Researcher: How does the starting design sit on its target, a bacterial DUF5655 domain-containing protein?

Target: MPEKKKPLWTCPKCGHRFVTPNMWHSCSRHSLDDHFKGKAPILRKIFDRYLALAKKCGPVTVYTQKTRIIFQMRVRFAGAVVKKNWIEGGVWLKRKVEYPRFFRIESPTPRDHIHRFRLTKLEDIDNELLEFLREAYAVGCQEHLNALAADG

Starting minibinder, 64 residues: QPFQLRSPNGFLSEEKTRKVLRKLFLLSDKEVEEVMNDPELQKEYQKRYMIVMEELGGIGPDDQ

In silico complex, binder last:
């Protein structure tokens, strides 16, 4: 049975949904607009294009924490931290990938590798980033658990 | 006094701590016992676990 068919648990306090019942999370709802307050004006345009690029993969739930913006399907797959003059993006892959724009890879578990990159201009939102987002999106849908049953 | 991973919601039980070490961090039974007896390893896995909780959304040992 594909993992993506499991019913999602809905937090009774905040309404966020997760595959694991009683999943720990930042339960407060935080304004997306607050992330951009006091930051360079171009960053909201960059972020909107980044999110639009992720949505080319399919539906995306945006979950806002105090300082992080999370792109999620059944599980998290990408995100952003809005700095004063750039966006620090991240994509969660099940493998380490060498790529010049990934300035840091954090591997909190042997199977989970967060690849960090910077978005400083609209042109950073490109087809190379889209391909990494497609791979991360499959993780977010838990399709890595069902790779042989991929839906074409 | 047994090592228990701390989450933002409190400490995991010893049983759940061992399960996280085995299933999420892919440690062997021997490696789990090493962590349970070594404060420096405990600090390291506590740090990694908080990254999982804060950045990955708390994926559990059953979500791998």
């Amino acid at each position: 049975m594909p993992e993506k068919k499991k019913p999602l648990w809905t937090c009774p306090k905040c309404g966020h949904r997760f595959v694991t019942p009683n999943m720990w999370h930042s339960c407060s709802r935080h304004s997306l607009d607050d992330h951009f307050k006091g930051k360079a004006p171009i960053l909201r345009k960059i972020f909107d294009r980044y999110l639009a690029l992720a949505k080319k993969c399919g539906p995306v739930t945006v979950y806002t924490q105090k300082t992080r913006i999370i792109f999620q399907m059944r599980v998290r797959f990408a995100g952003a931290v809005v700095k004063k003059n750039w966006i620090e993006g991240g994509v969660w892959l099940k493998r380490k990938v060498e790529y010049p724009r990934f300035f840091r890879i954090e591997s909190p578990t042997p199977r989970d590798h967060i690849h960090r990159f910077r978005l400083t201009k609209l042109e950073d939102i490109d087809n190379e980033l889209l391909e990494f987002l497609r791979e991360a999106y499959a993780v977010g849908c838990q399709e890595h658990l069902n790779a042989l049953a991929a839906d074409g | 006094q047994p090592f228990q991973l701390r989450s933002p919601n409190g400490f995991l039980s010893e049983e759940k701590t061992r399960k996280v070490l085995r299933k999420l961090f892919l440690l062997s039974d021997k490696e789990v016992e090493e962590v349970m007896n070594d404060p420096e390893l405990q600090k390291e896995y506590q740090k990694r676990y908080m990254i999982v909780m804060e950045e990955l959304g708390g994926i559990g040992p059953d979500d791998q």

Modeller: Mostly against target loops. The binder's third helix covers the target's Pro108, with binder Glu55 forming salt bridges to target Arg68 and Arg116. Binder Pro8 and Asn9 rest on target Trp24, and binder Leu26 on target Pro110 and Arg111. All structures and binding effects here are computed, not measured.

Researcher: How does V52S/E54K alter the predicted interaction?

Modeller: It is diminished. In the binder's third helix, Val52 lay on target Pro108 and Glu54 made a backbone hydrogen bond to target Arg76. Their replacements only graze the target, and the pose shifts. Losing a nonpolar contact could matter, but this pair cannot separate the edits.

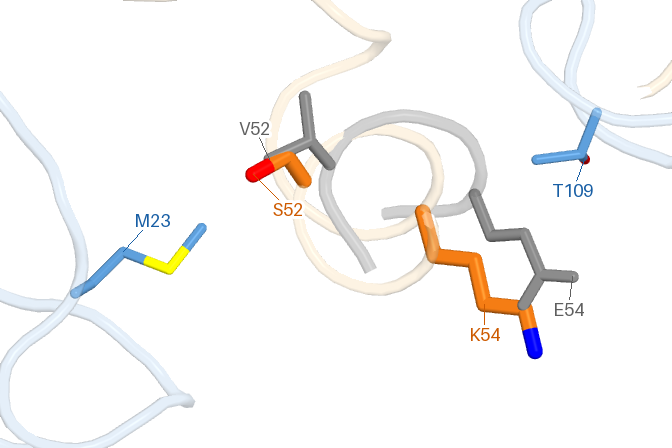
V52S/E54K near target Met23 and Thr109, with the old binder overlaid on the new pose, old side chains gray, new ones orange and target residues blue. Each close-up shows one of several predicted models, with close polar atoms joined by dashes; the text goes by what most predictions agree on, which may be fewer bonds.

Researcher: What is E54V likely to do to binding?

Modeller: Likely little. Valine keeps the hydrogen bond to target Arg76, as a bond made through the backbone needs no particular side chain.

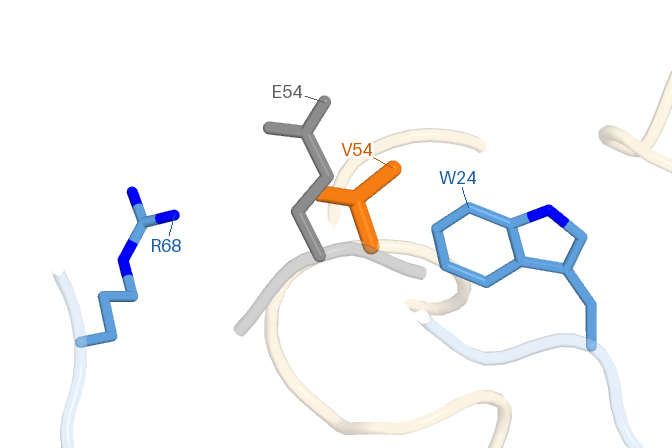
E54V with target Trp24 and Arg68.

Researcher: Could E54Y boost binding?

Modeller: No, binding likely stays level. Tyrosine settles against target Trp24, and the backbone bond to target Arg76 passes to binder Glu55. The added aromatic contact brings no evident benefit.

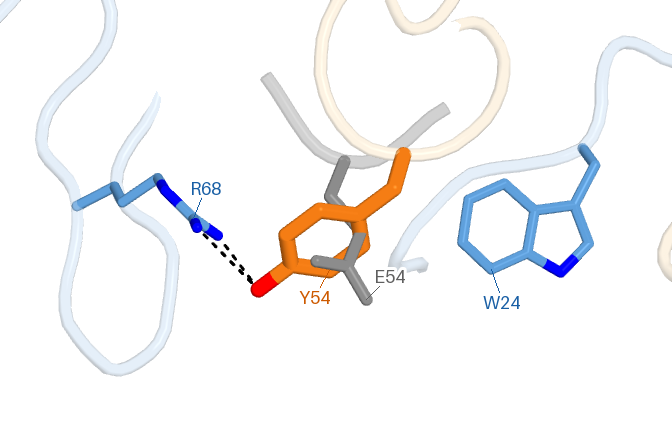
E54Y with target Trp24 and Arg68.

Researcher: Is P8F predicted to give a stronger binder, a weaker one or no change?

Modeller: Essentially no change. Proline and phenylalanine both lean on target Trp24 from this binder loop, so the smaller ring seems sufficient.

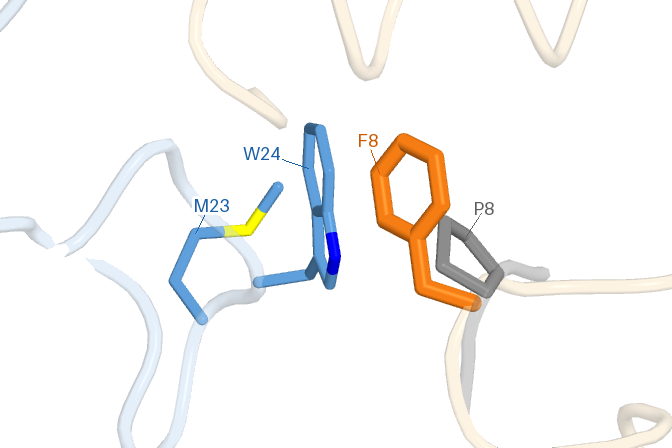
P8F with target Met23 and Trp24, the old binder overlaid on the new pose.

Researcher: What happens to the modelled interaction with N9D/G57Y?

Modeller: It weakens. Binder Asn9 lay against target Trp24, which aspartate hardly reaches. Gly57, in the loop after the binder's third helix, only brushed target Met23 and Arg76; tyrosine reaches target Leu145 and Leu148 in a shifted pose. Either edit could be responsible.

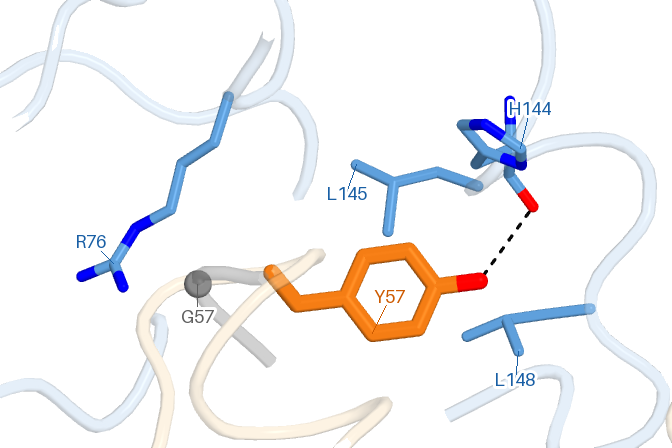
G57Y with target Arg76, His144, Leu145 and Leu148.

Researcher: What is G57Y likely to do alone?

Modeller: Likely diminish binding. Tyrosine now lies on target Met23, but the pose again moves. This edit is therefore unfavorable even without N9D, perhaps because the ring cannot fit without displacing the loop.

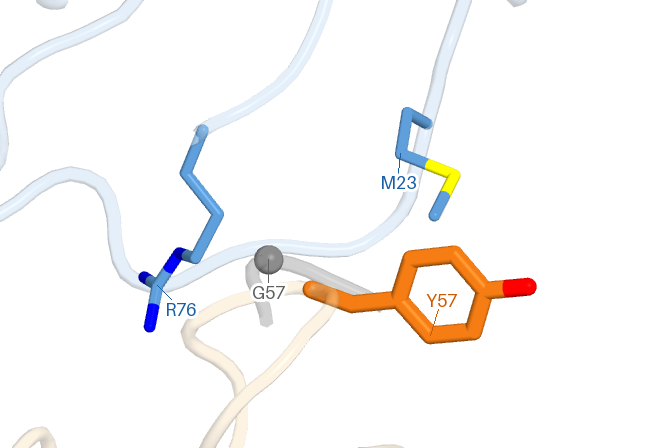
G57Y with target Met23 and Arg76.

Researcher: Could G57L strengthen binding?

Modeller: No, it likely reduces it. Leucine makes only glancing contact with target Arg76 and Trp92, and the binder repositions. Glycine may be useful here for its small size or its backbone flexibility.

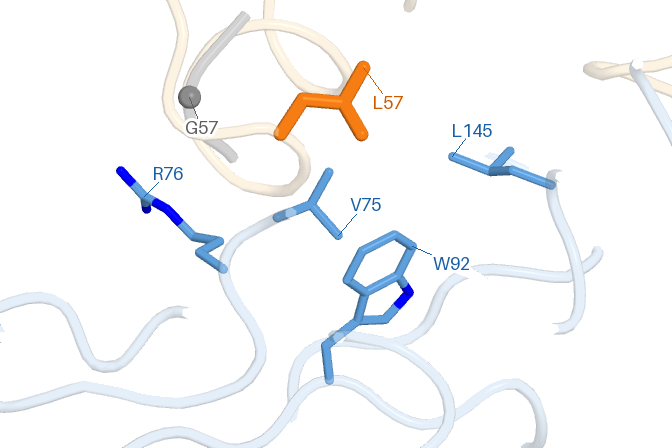
G57L with target Val75, Arg76, Trp92 and Leu145.

Researcher: Where do the predictions put R48Y: stronger, weaker or unchanged?

Modeller: About unchanged. Tyrosine rests on target Pro108 from the binder's third helix, as arginine did. Both can offer a broad surface to the proline ring, so the charge appears dispensable.

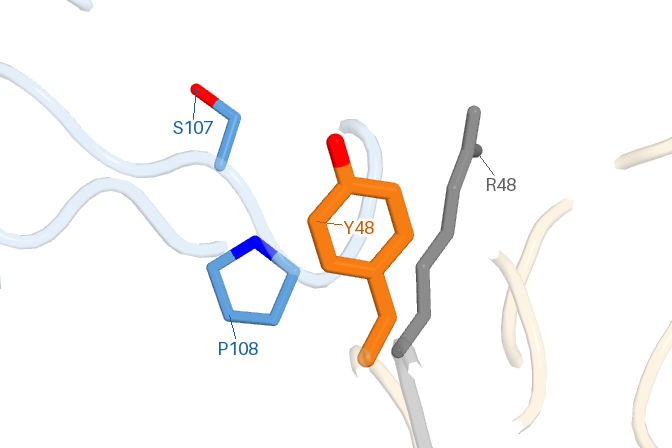
R48Y with target Ser107 and Pro108.

Researcher: How does G60D affect the predicted interaction?

Modeller: It is enhanced, making this the best design so far. Gly60, in the binder's tail, had no lasting contact; aspartate forms a salt bridge with target Lys6. Binder Glu54 and Glu55 also gain backbone bonds to target Arg68 and Arg76, respectively. The charge pair plausibly anchors the tail, and G60D is carried forward.

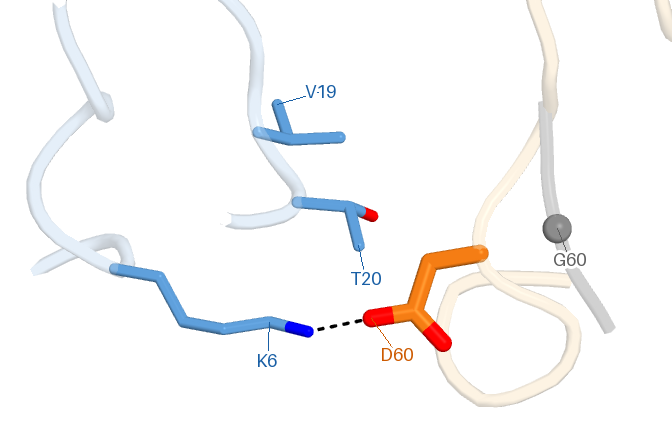
G60D with target Lys6, Val19 and Thr20.

Researcher: On that background, what is G57W likely to do?

Modeller: Likely weaken binding. Tryptophan trades glycine's faint contacts for a faint one with target Phe18. The pose shifts and both of those new backbone bonds disappear. As with tyrosine and leucine, bulk seems to disturb this loop.

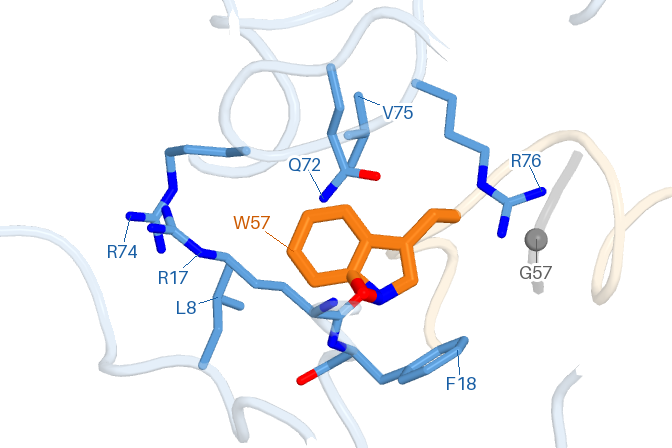
G57W with target residues including Phe18, Val75 and Arg76.

Researcher: Could L26M/Q64M improve binding?

Modeller: No, it likely lowers it. Binder Met26 keeps leucine's contacts with target Pro110 and Arg111. At the binder's end, Gln64 had a backbone bond to that arginine, which Met64 scarcely touches. The salt bridge from binder Asp60 to target Lys6 also goes. A loosened tail is plausible, though neither edit is isolated.

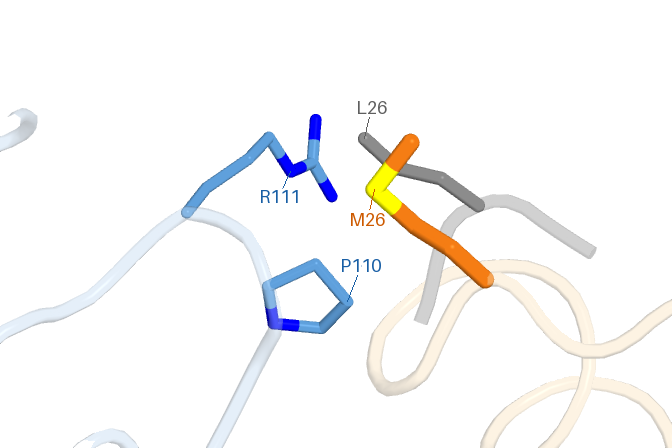
L26M with target Pro110 and Arg111.

Researcher: Sort E54K by itself as predicted stronger, weaker or unchanged.

Modeller: Stronger, and it joins G60D in the best design so far. Lysine gives up glutamate's contact with target Trp24, keeps the backbone bonds to target Arg68 and Arg76, and lies along Arg68. Binder Asp60 also nestles against target Lys6. That packing may help, but two positive charges are now close, so the contacts do not fully explain the gain. It casts suspicion on V52S in the earlier pair, although that design also lacked Asp60.

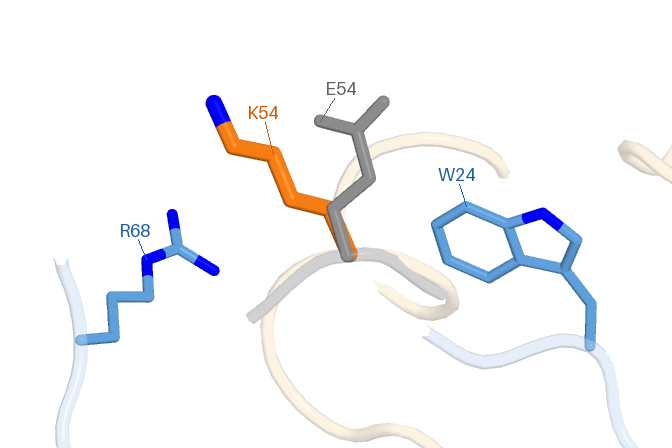
E54K with target Trp24 and Arg68.

Researcher: How does L26F change the modelled interaction?

Modeller: It leaves it much the same. Phenylalanine covers target Pro110 and Arg111 as leucine did, suggesting either nonpolar shape serves. Binder Lys54 moves from target Arg68 to Trp24 with no net effect.

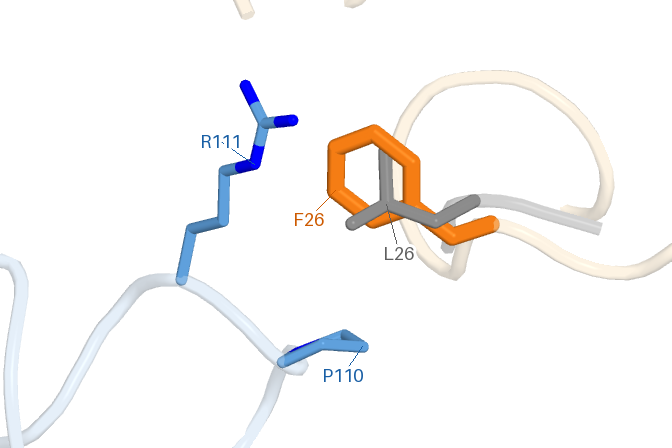
L26F with target Pro110 and Arg111.

Researcher: What is L56E/D60E likely to do to binding?

Modeller: Likely diminish it greatly. Leu56, on the binder's third helix, sat against target Trp92, Pro108 and Asp112. In the shifted pose, glutamate instead meets target Trp24, Gln65 and Arg76. Binder Glu60 abandons target Lys6 for the region around Val19 and Thr20. An acid probably suits leucine's largely nonpolar site poorly, but the lost salt bridge may also count.

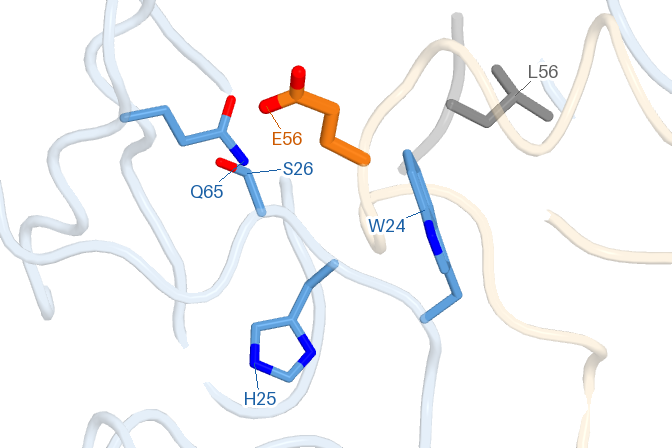
L56E with target Trp24, His25, Ser26 and Gln65, the old binder overlaid on the new pose.

Researcher: Could E55P boost binding?

Modeller: No, predicted binding falls sharply, and no reliable pose emerges. Binder Glu55 bridged target Arg68 and Arg116, touched Ile114 and made a backbone bond to Arg76. Proline has neither the charge nor a backbone NH, and it can distort a helix; any of these could contribute.

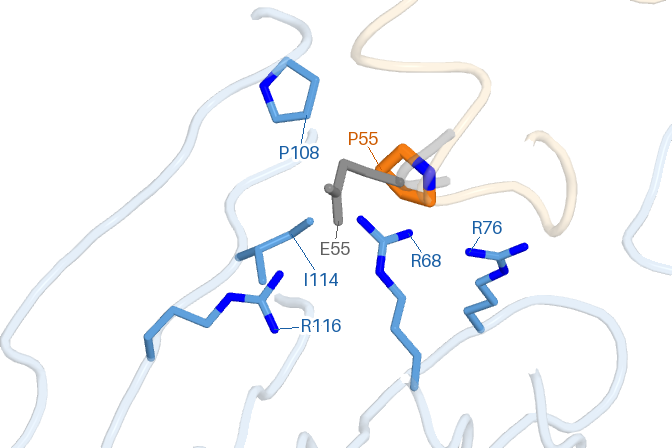
E55P overlaid on the earlier design's pose, with target Arg68, Arg76, Pro108, Ile114 and Arg116.

Researcher: Is S13T/M53N predicted to be stronger, weaker or no different?

Modeller: Much stronger, so both edits are kept. Binder loop position 13 has no stable target contact before or after, and Asn53 in the third helix gives up methionine's contact with target Met23. Elsewhere, binder Asn9 gains a hydrogen bond to the backbone of target Trp24, binder Gly58 bonds to target Thr20, and binder Glu55 reaches target Pro108. The benefit may be indirect; the edited residues' contacts do not explain it, and neither edit can be credited alone.

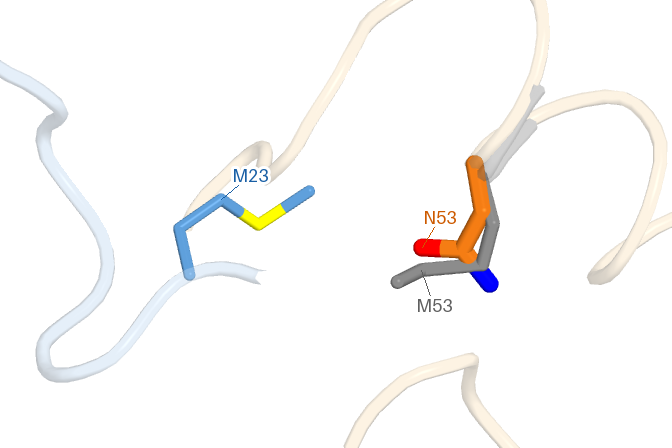
M53N with target Met23.

Researcher: Which design is best overall?

Modeller: That one, carrying S13T/M53N/E54K/G60D. It is predicted to bind far better than the start, with a confidently modelled interface.

Final sequence: QPFQLRSPNGFLTEEKTRKVLRKLFLLSDKEVEEVMNDPELQKEYQKRYMIVNKELGGIDPDDQ

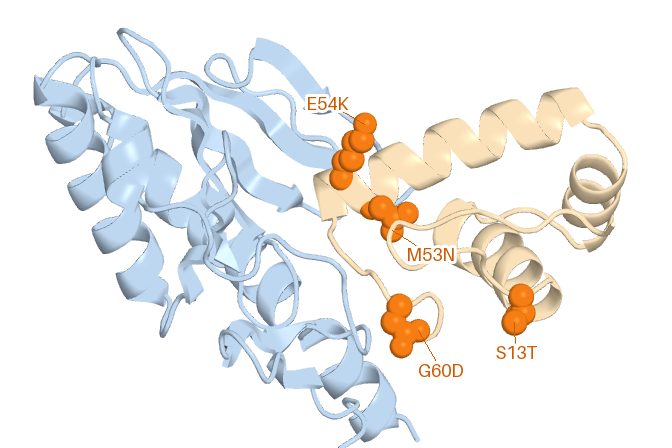
The final complex, with the target pale blue, the binder pale orange and side chains that differ from the start as orange spheres.

Researcher: What does this target want from a binder?

Modeller: The predictions favor acidic side chains facing its basic ones: binder Glu55 against target Arg68 and Arg116, and binder Asp60, joined by Asp63, against target Lys6. They also favor nonpolar cover for its prolines, with binder Ile51, Val52 and Leu56 on target Pro108 and leucine or phenylalanine at binder position 26 on target Pro110. Binder Pro8 and Asn9 hold the target loop around Trp24.

Binder position 54 bonds through its backbone and tolerates several side chains, with lysine favored alongside Asp60. Thr13 and Asn53 are supported only as a pair. The predictions argue against bulk in place of binder Gly57 and against proline at 55. They also disfavor V52S/E54K, L26M/Q64M and especially L56E/D60E, though which edit does the harm in each pair remains unsettled.